User: The target is a bAvd-like domain-containing protein: MIHKIYELYKSFHDFLRLFPKSEKYSLGQKIENTILEILEFSLQAASASKQEKTALLKTTDIKLNLLKILIRLANEIKAIDNKKYLILQEKLQEIGKMIGGWMRYLN

The starting binder is a nanobody: QLQLVESGGGLVQAGGSMRLSCAASGSIIYDLVGWHRQAPGKQRELVAAIQELIIYYDDSVKGRFTISRDNTKNTVYLQMNSLKVEDTAVYYCARIHFTIRAEKLYWGQGTQVTVSS

This is the structural model for those sequences.
Amino acid sequence: MIHKIYELYKSFHDFLRLFPKSEKYSLGQKIENTILEILEFSLQAASASKQEKTALLKTTDIKLNLLKILIRLANEIKAIDNKKYLILQEKLQEIGKMIGGWMRYLN
Amino acid sequence: QLQLVESGGGLVQAGGSMRLSCAASGSIIYDLVGWHRQAPGKQRELVAAIQELIIYYDDSVKGRFTISRDNTKNTVYLQMNSLKVEDTAVYYCARIHFTIRAEKLYWGQGTQVTVSS
Repeated sequence: MIHKIYELYKSFHDFLRLFPKSEKYSLGQKIENTILEILEFSLQAASASKQEKTALLKTTDIKLNLLKILIRLANEIKAIDNKKYLILQEKLQEIGKMIGGWMRYLN
Repeated sequence: QLQLVESGGGLVQAGGSMRLSCAASGSIIYDLVGWHRQAPGKQRELVAAIQELIIYYDDSVKGRFTISRDNTKNTVYLQMNSLKVEDTAVYYCARIHFTIRAEKLYWGQGTQVTVSS
């Protein structure tokens, strides 16, 4: 999971360089910060107790869903093209499945 | 087909130690791998799980059991120390493999662990 979030960040960071200036420091920066929050929560979950781990994973799942919405908006306003959108969407789906797998195990 | 092979089970005296191994036929580096156990007449329960840096232990084994992995051998270990009679169960290795389209759960055949007083 952590490596897949790192790869998501790396891909988005590359795409952010090509964002229109009107979006780069607003929507673009929000997406980047949300990815970094998800990474931080995943690292915190690594050594957390069962209860704390479950709470962190639920929060991470909410942030991942927000990220899916923000990336869809970035495509709709043409800050990223359809190819970049599909690349990011596939990575988000894989990370979402990993979070779901952990939540299944911990319940 | 992915194959999981458990080994290391057997008979041990209370207070003793045992190491279980779960060897996979493919890479496990990003997989969620767990050890489950089922005592007679009880439901199967998660004992420990590992994915990358994320580790979970059930409260009943915390401090006594250690889960680890060797990515070069595609193997997950369960080191069981200070074994108790209540640890007696069939231990199953389970793997969730993730793809872009799916998550696939695989179970091993299980290995018996018997702790005698």

Where do they meet?

Expert: The site is almost entirely helical, spanning target M1 to K4, the region from A46 to K53, and the stretch from E90 to L106. Numbering is sequential along each chain, not by an antibody scheme. All structures and binding effects here are computed predictions, not measurements.

User: Binder E52, in CDR2, lies against target M1, I2 and H3 and hydrogen-bonds to their backbone. Is E52N predicted to be better, worse or a tie?

Expert: Far worse. The mutant has no reliable pose. Asparagine is shorter and uncharged, so it probably cannot replace glutamate at the target's amino terminus.

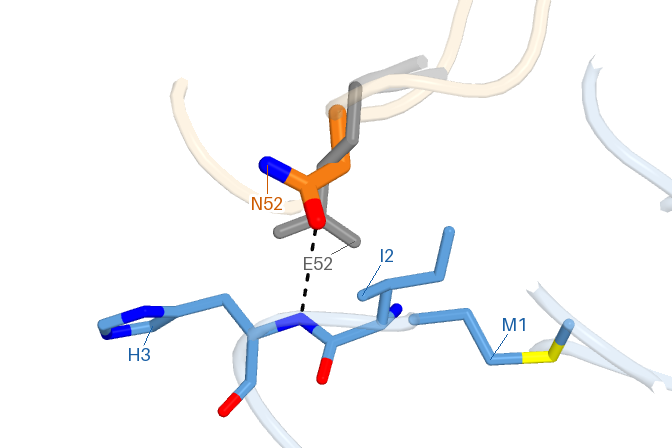
E52N near target M1, I2 and H3, with the old side chain gray, the new one orange and target residues blue. Each close-up shows one of several predicted models, with close polar atoms joined by dashes; the description keeps to bonds found in a majority of the models.

User: Binder Y30, in CDR1, touches target H3 and K4 and hydrogen-bonds to H3. What is expected of Y30M relative to the parent sequence?

Expert: Likely comparable, so it is not kept. Methionine loses the hydrogen bond but touches both residues plus target M98, suggesting that packing can suffice here.

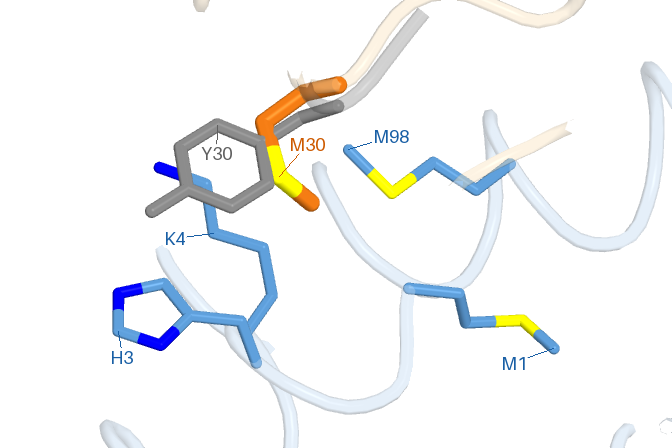
Y30M near target M1, H3, K4 and M98.

User: Binder Q51, in CDR2, touches target M1 and hydrogen-bonds to W102. What does Q51Y, together with Y30L beside target H3 and K4, do to predicted affinity?

Expert: Lowers it sharply. No dependable complex emerges. Tyrosine may crowd target W102, but either edit could be responsible.

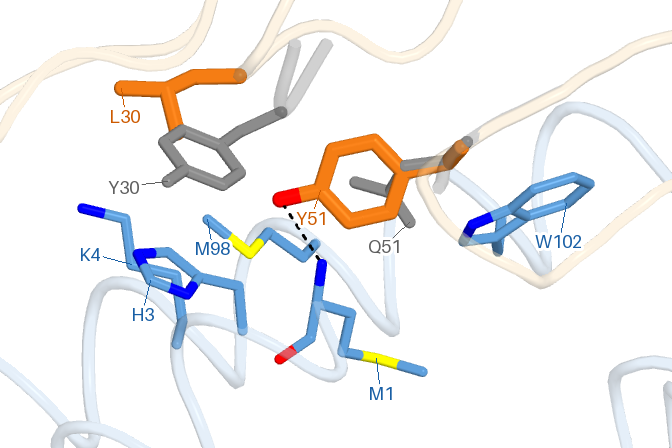
Q51Y and Y30L near target M1, H3, K4, M98 and W102.

User: In CDR3, binder A94 grazes target Y105, and binder I100 rests on target E90. How would you tag the prediction for A94L with I100Q?

Expert: A tie, so the parent sequence stays. Leucine meets target Y105 and glutamine still touches target E90, while binder L32 loses target G101. Gains and losses may cancel.

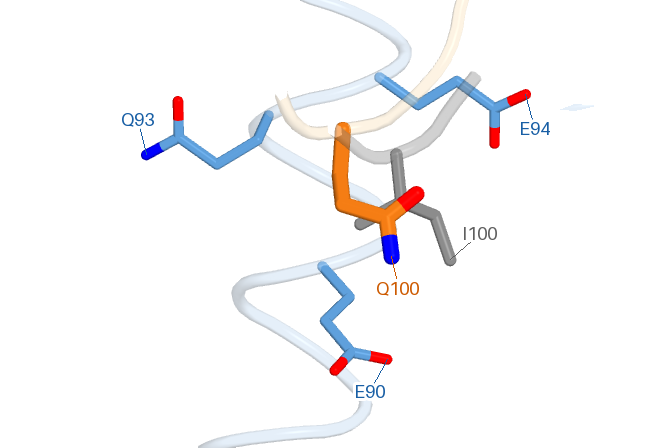
I100Q near target E90, Q93 and E94.

User: Binder Y56, in CDR2, lies against target K50, W102 and L106. Report the expected binding of Y56T.

Expert: Likely impaired. Its placement is uncertain, but threonine may be too short and polar to cover this largely hydrophobic patch.

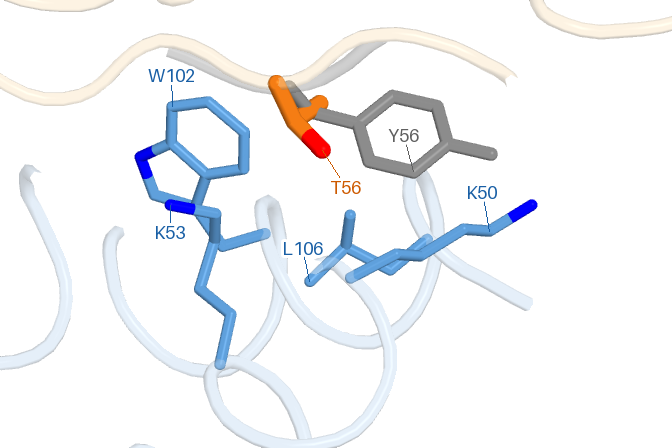
Y56T near target K50, K53, W102 and L106.

User: What does Y30V, replacing the binder's ring against target H3 and K4, do to modelled affinity?

Expert: Lowers it. The new contacts cannot be assigned with confidence. Valine plausibly lacks the reach of tyrosine or methionine.

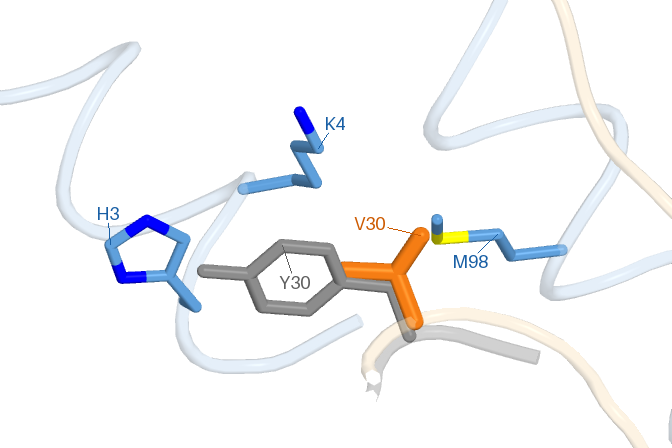
Y30V near target H3, K4 and M98.

User: Q51G removes the binder side chain that meets target M1 and W102. Is the prediction better, worse or a tie?

Expert: Far worse, with no trustworthy pose. Glycine cannot supply glutamine's packing or side-chain hydrogen bond, and it may also loosen CDR2.

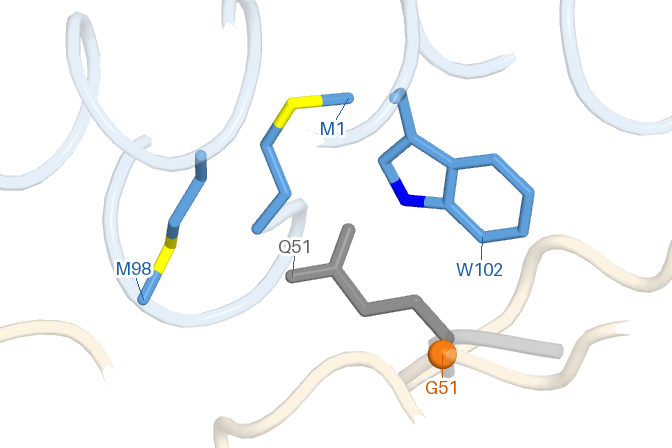
Q51G near target M1, M98 and W102.

User: Y30H changes the binder's ring beside target H3 and K4. What binding outcome is expected?

Expert: Likely weaker than the parent sequence. The binding geometry is unresolved. A smaller, more polar ring may pack less well, so aromaticity alone seems insufficient.

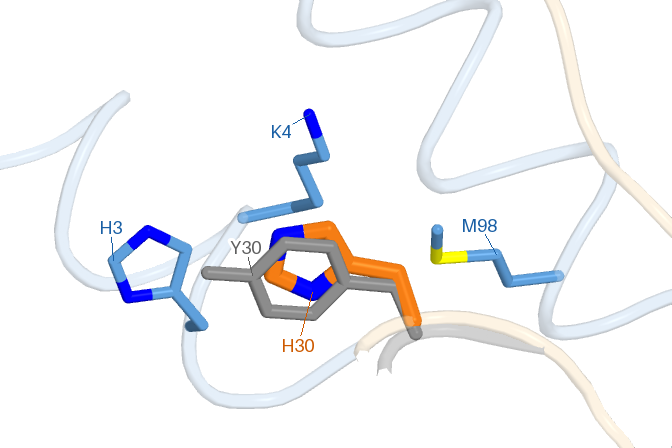
Y30H near target H3, K4 and M98.

User: Binder I50, in CDR2, only brushes target W102. What does I50T do to predicted affinity?

Expert: Reduces it, and the mutant cannot be placed reliably. So slight a contact does not explain the loss; isoleucine may instead support the shape of CDR2.

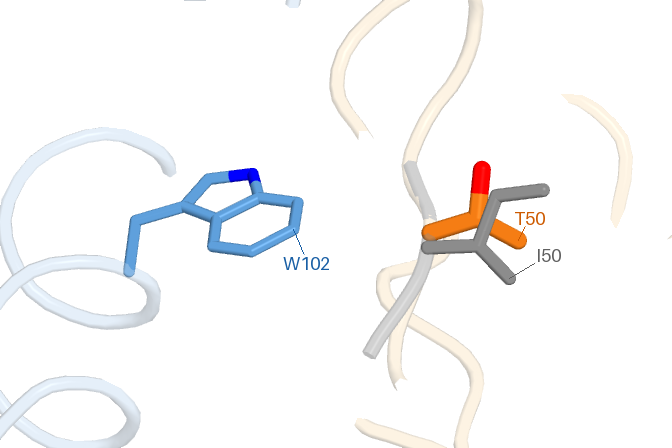
I50T near target W102.

User: I100A shortens the CDR3 side chain resting on target E90. Which tag does the prediction get?

Expert: Far better, and this mutant becomes the parent sequence. Alanine still touches target E90, and binder framework residue H36 gains a hydrogen bond to target Y105. Removing hydrophobic bulk beside an acidic residue may let the nanobody seat more comfortably.

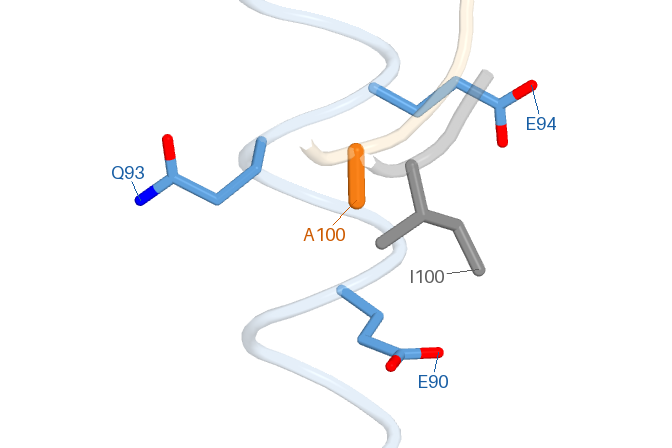
I100A near target E90, Q93 and E94.

User: Binder I96, in CDR3, touches target Y105, and binder A100 touches target E90. Report the expected binding of I96M with A100Q.

Expert: Likely impaired. Both contacts persist and methionine adds target G101, but binder H36 loses its hydrogen bond. Renewed bulk at binder position 100 may be the cost, though the edits are not tested separately.

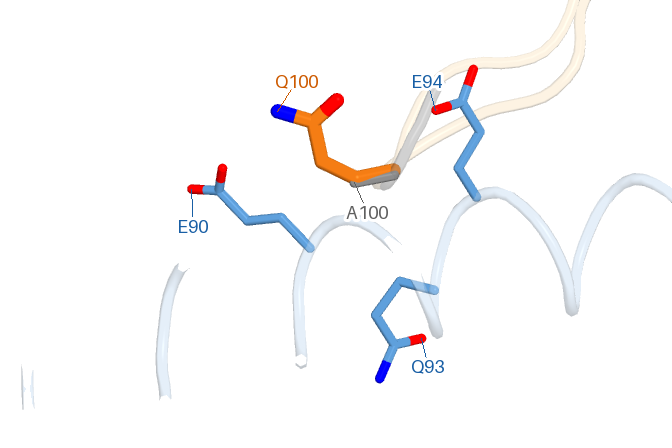
A100Q near target E90, Q93 and E94.

User: Binder F98, in CDR3, sits against target K97, M98 and G101. What does F98Y do to computed affinity?

Expert: Lowers it greatly. Tyrosine keeps target K97 and M98 but loses G101, and the bond from binder H36 to target Y105 disappears. The added hydroxyl probably fits poorly against the helix and shifts the ring.

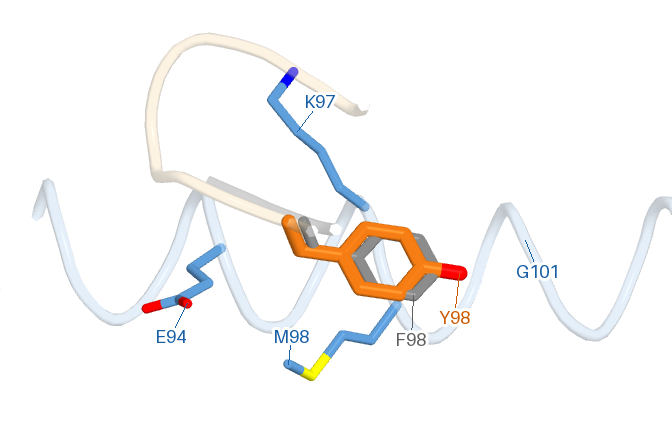
F98Y near target E94, K97, M98 and G101.

User: Binder L32, in CDR1, contacts target G101, W102 and Y105. Is L32G predicted to be better, worse or a tie?

Expert: Far worse. Glycine only skims target W102. Binder Y30 also loses its bond to target H3 and its contact with K4, and binder A49 parts from target Y105. Removing leucine likely leaves a central cavity that unsettles its neighbors.

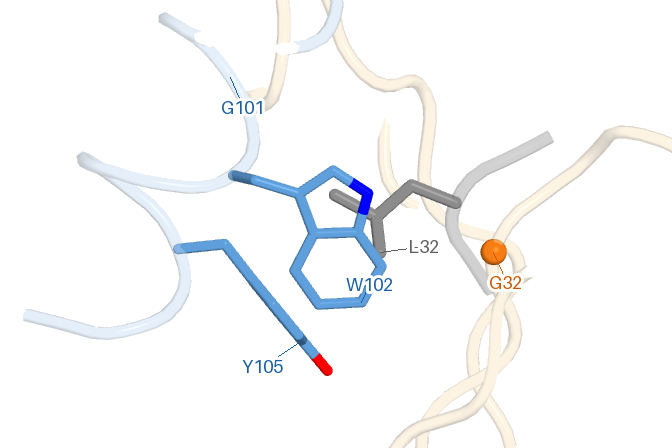
L32G near target G101, W102 and Y105.

User: I96R puts a charge where the binder's isoleucine meets target Y105. What is expected relative to the parent sequence?

Expert: Likely improved, and the edit is carried forward. Arginine still lies against target Y105, and binder I55 regains a backbone hydrogen bond with target A46. Arginine can interact favorably with aromatic rings, which may outweigh repulsion from nearby target R104.

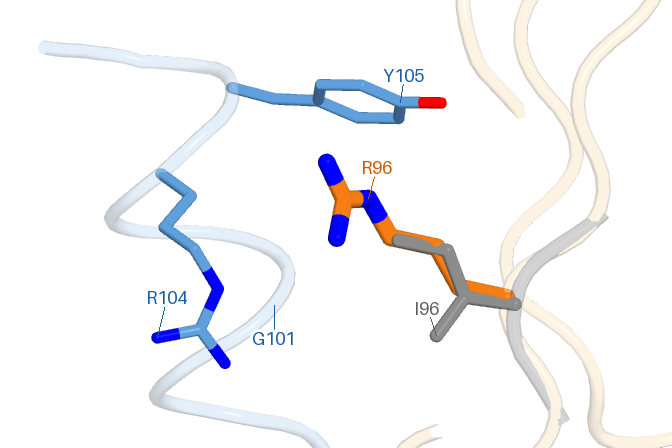
I96R near target G101, R104 and Y105.

User: Binder G34, in CDR1, scarcely reaches target Y105. What does G34V do to predicted affinity?

Expert: Cuts it sharply. Valine contacts target Y105, but binder A49 loses that ring and binder Q51 loses target M1. The added bulk probably takes up room the ring needs.

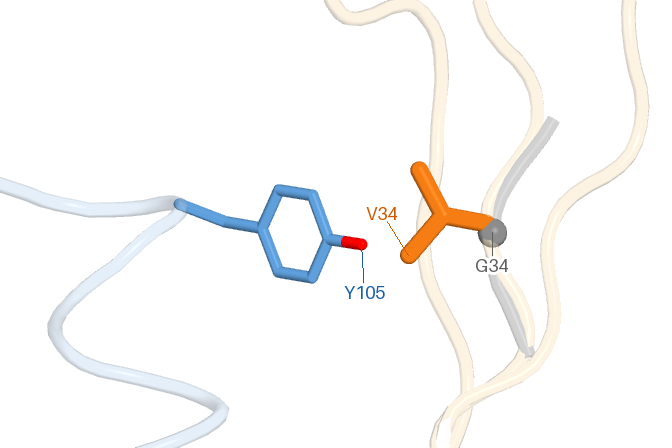
G34V near target Y105.

User: Binder Y56 touches target K50, W102 and L106, while binder R101, in CDR3, grazes target K97. Tag the prediction for Y56L with R101Y.

Expert: Better, and both edits join the parent sequence. Leucine keeps the old contacts and adds target Y105. The new tyrosine touches and hydrogen-bonds to target E90, and binder R96 gains a hydrogen bond to target Y105. Wider hydrophobic coverage and the new bonds may both help, so neither edit gets sole credit.

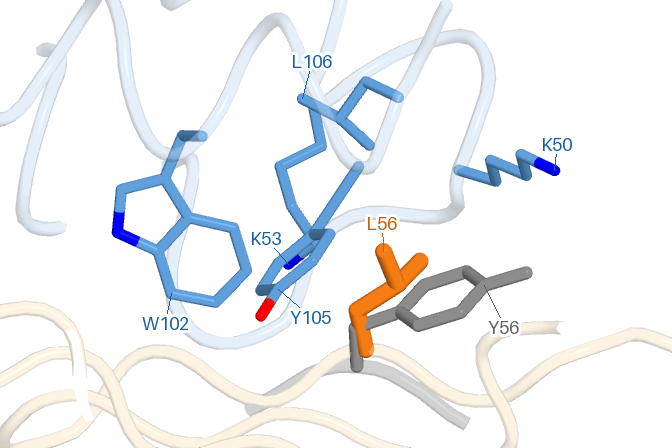
Y56L near target K50, K53, W102, Y105 and L106.

User: Binder T99, in CDR3, makes marginal contact with target E94 and K97. Report the expected binding of T99H.

Expert: Likely impaired. Histidine touches the same residues just as lightly, so the contacts do not explain the decline.

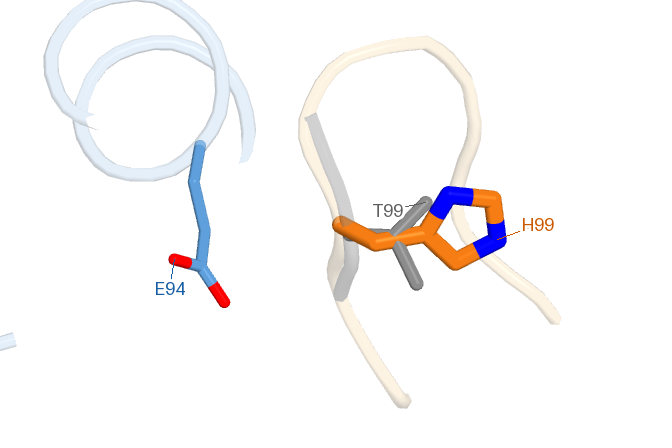
T99H near target E94.

User: Which design ranks highest overall?

Expert: The mutant carrying Y56L, I96R, I100A and R101Y has a confidently modelled interface and is predicted to bind far better than the start.

Its sequence is: QLQLVESGGGLVQAGGSMRLSCAASGSIIYDLVGWHRQAPGKQRELVAAIQELIILYDDSVKGRFTISRDNTKNTVYLQMNSLKVEDTAVYYCARRHFTAYAEKLYWGQGTQVTVSS

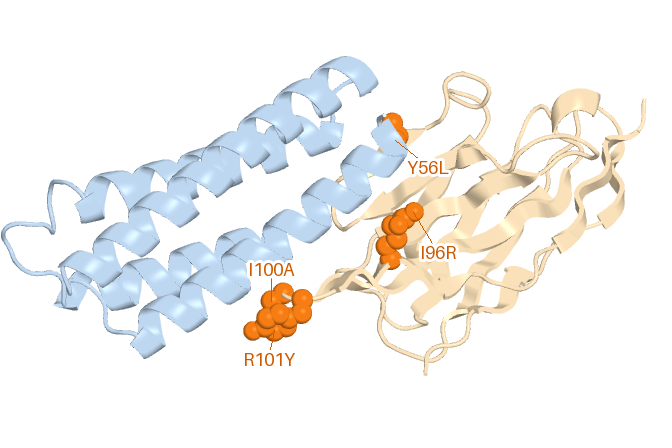
The whole complex, with the target pale blue, the binder pale orange and the side chains changed by Y56L, I96R, I100A and R101Y as orange spheres.

User: What does this target want from a binder?

Expert: The predictions favor close, mostly hydrophobic packing around target W102 and Y105, supplied by binder L32, H36, L46, A49, I54 and a sizable side chain at 56. Binder G34 appears to leave room for target Y105, while binder R96 suits that ring better than isoleucine does.

Toward the target's amino terminus, they favor hydrogen bonds from binder Q51 and E52, and a long side chain, tyrosine or methionine, at binder position 30. Along the target helix from E90 to G101, they favor the binder's unsubstituted F98 ring, small A100 and hydrogen-bonding Y101, the last assessed only alongside L56.

They argue against stripping the side chains from binder L32 or Q51, shortening E52, enlarging G34 or adding a hydroxyl to F98. They also disfavor valine or histidine at binder position 30, threonine at 50 or 56, and histidine at 99.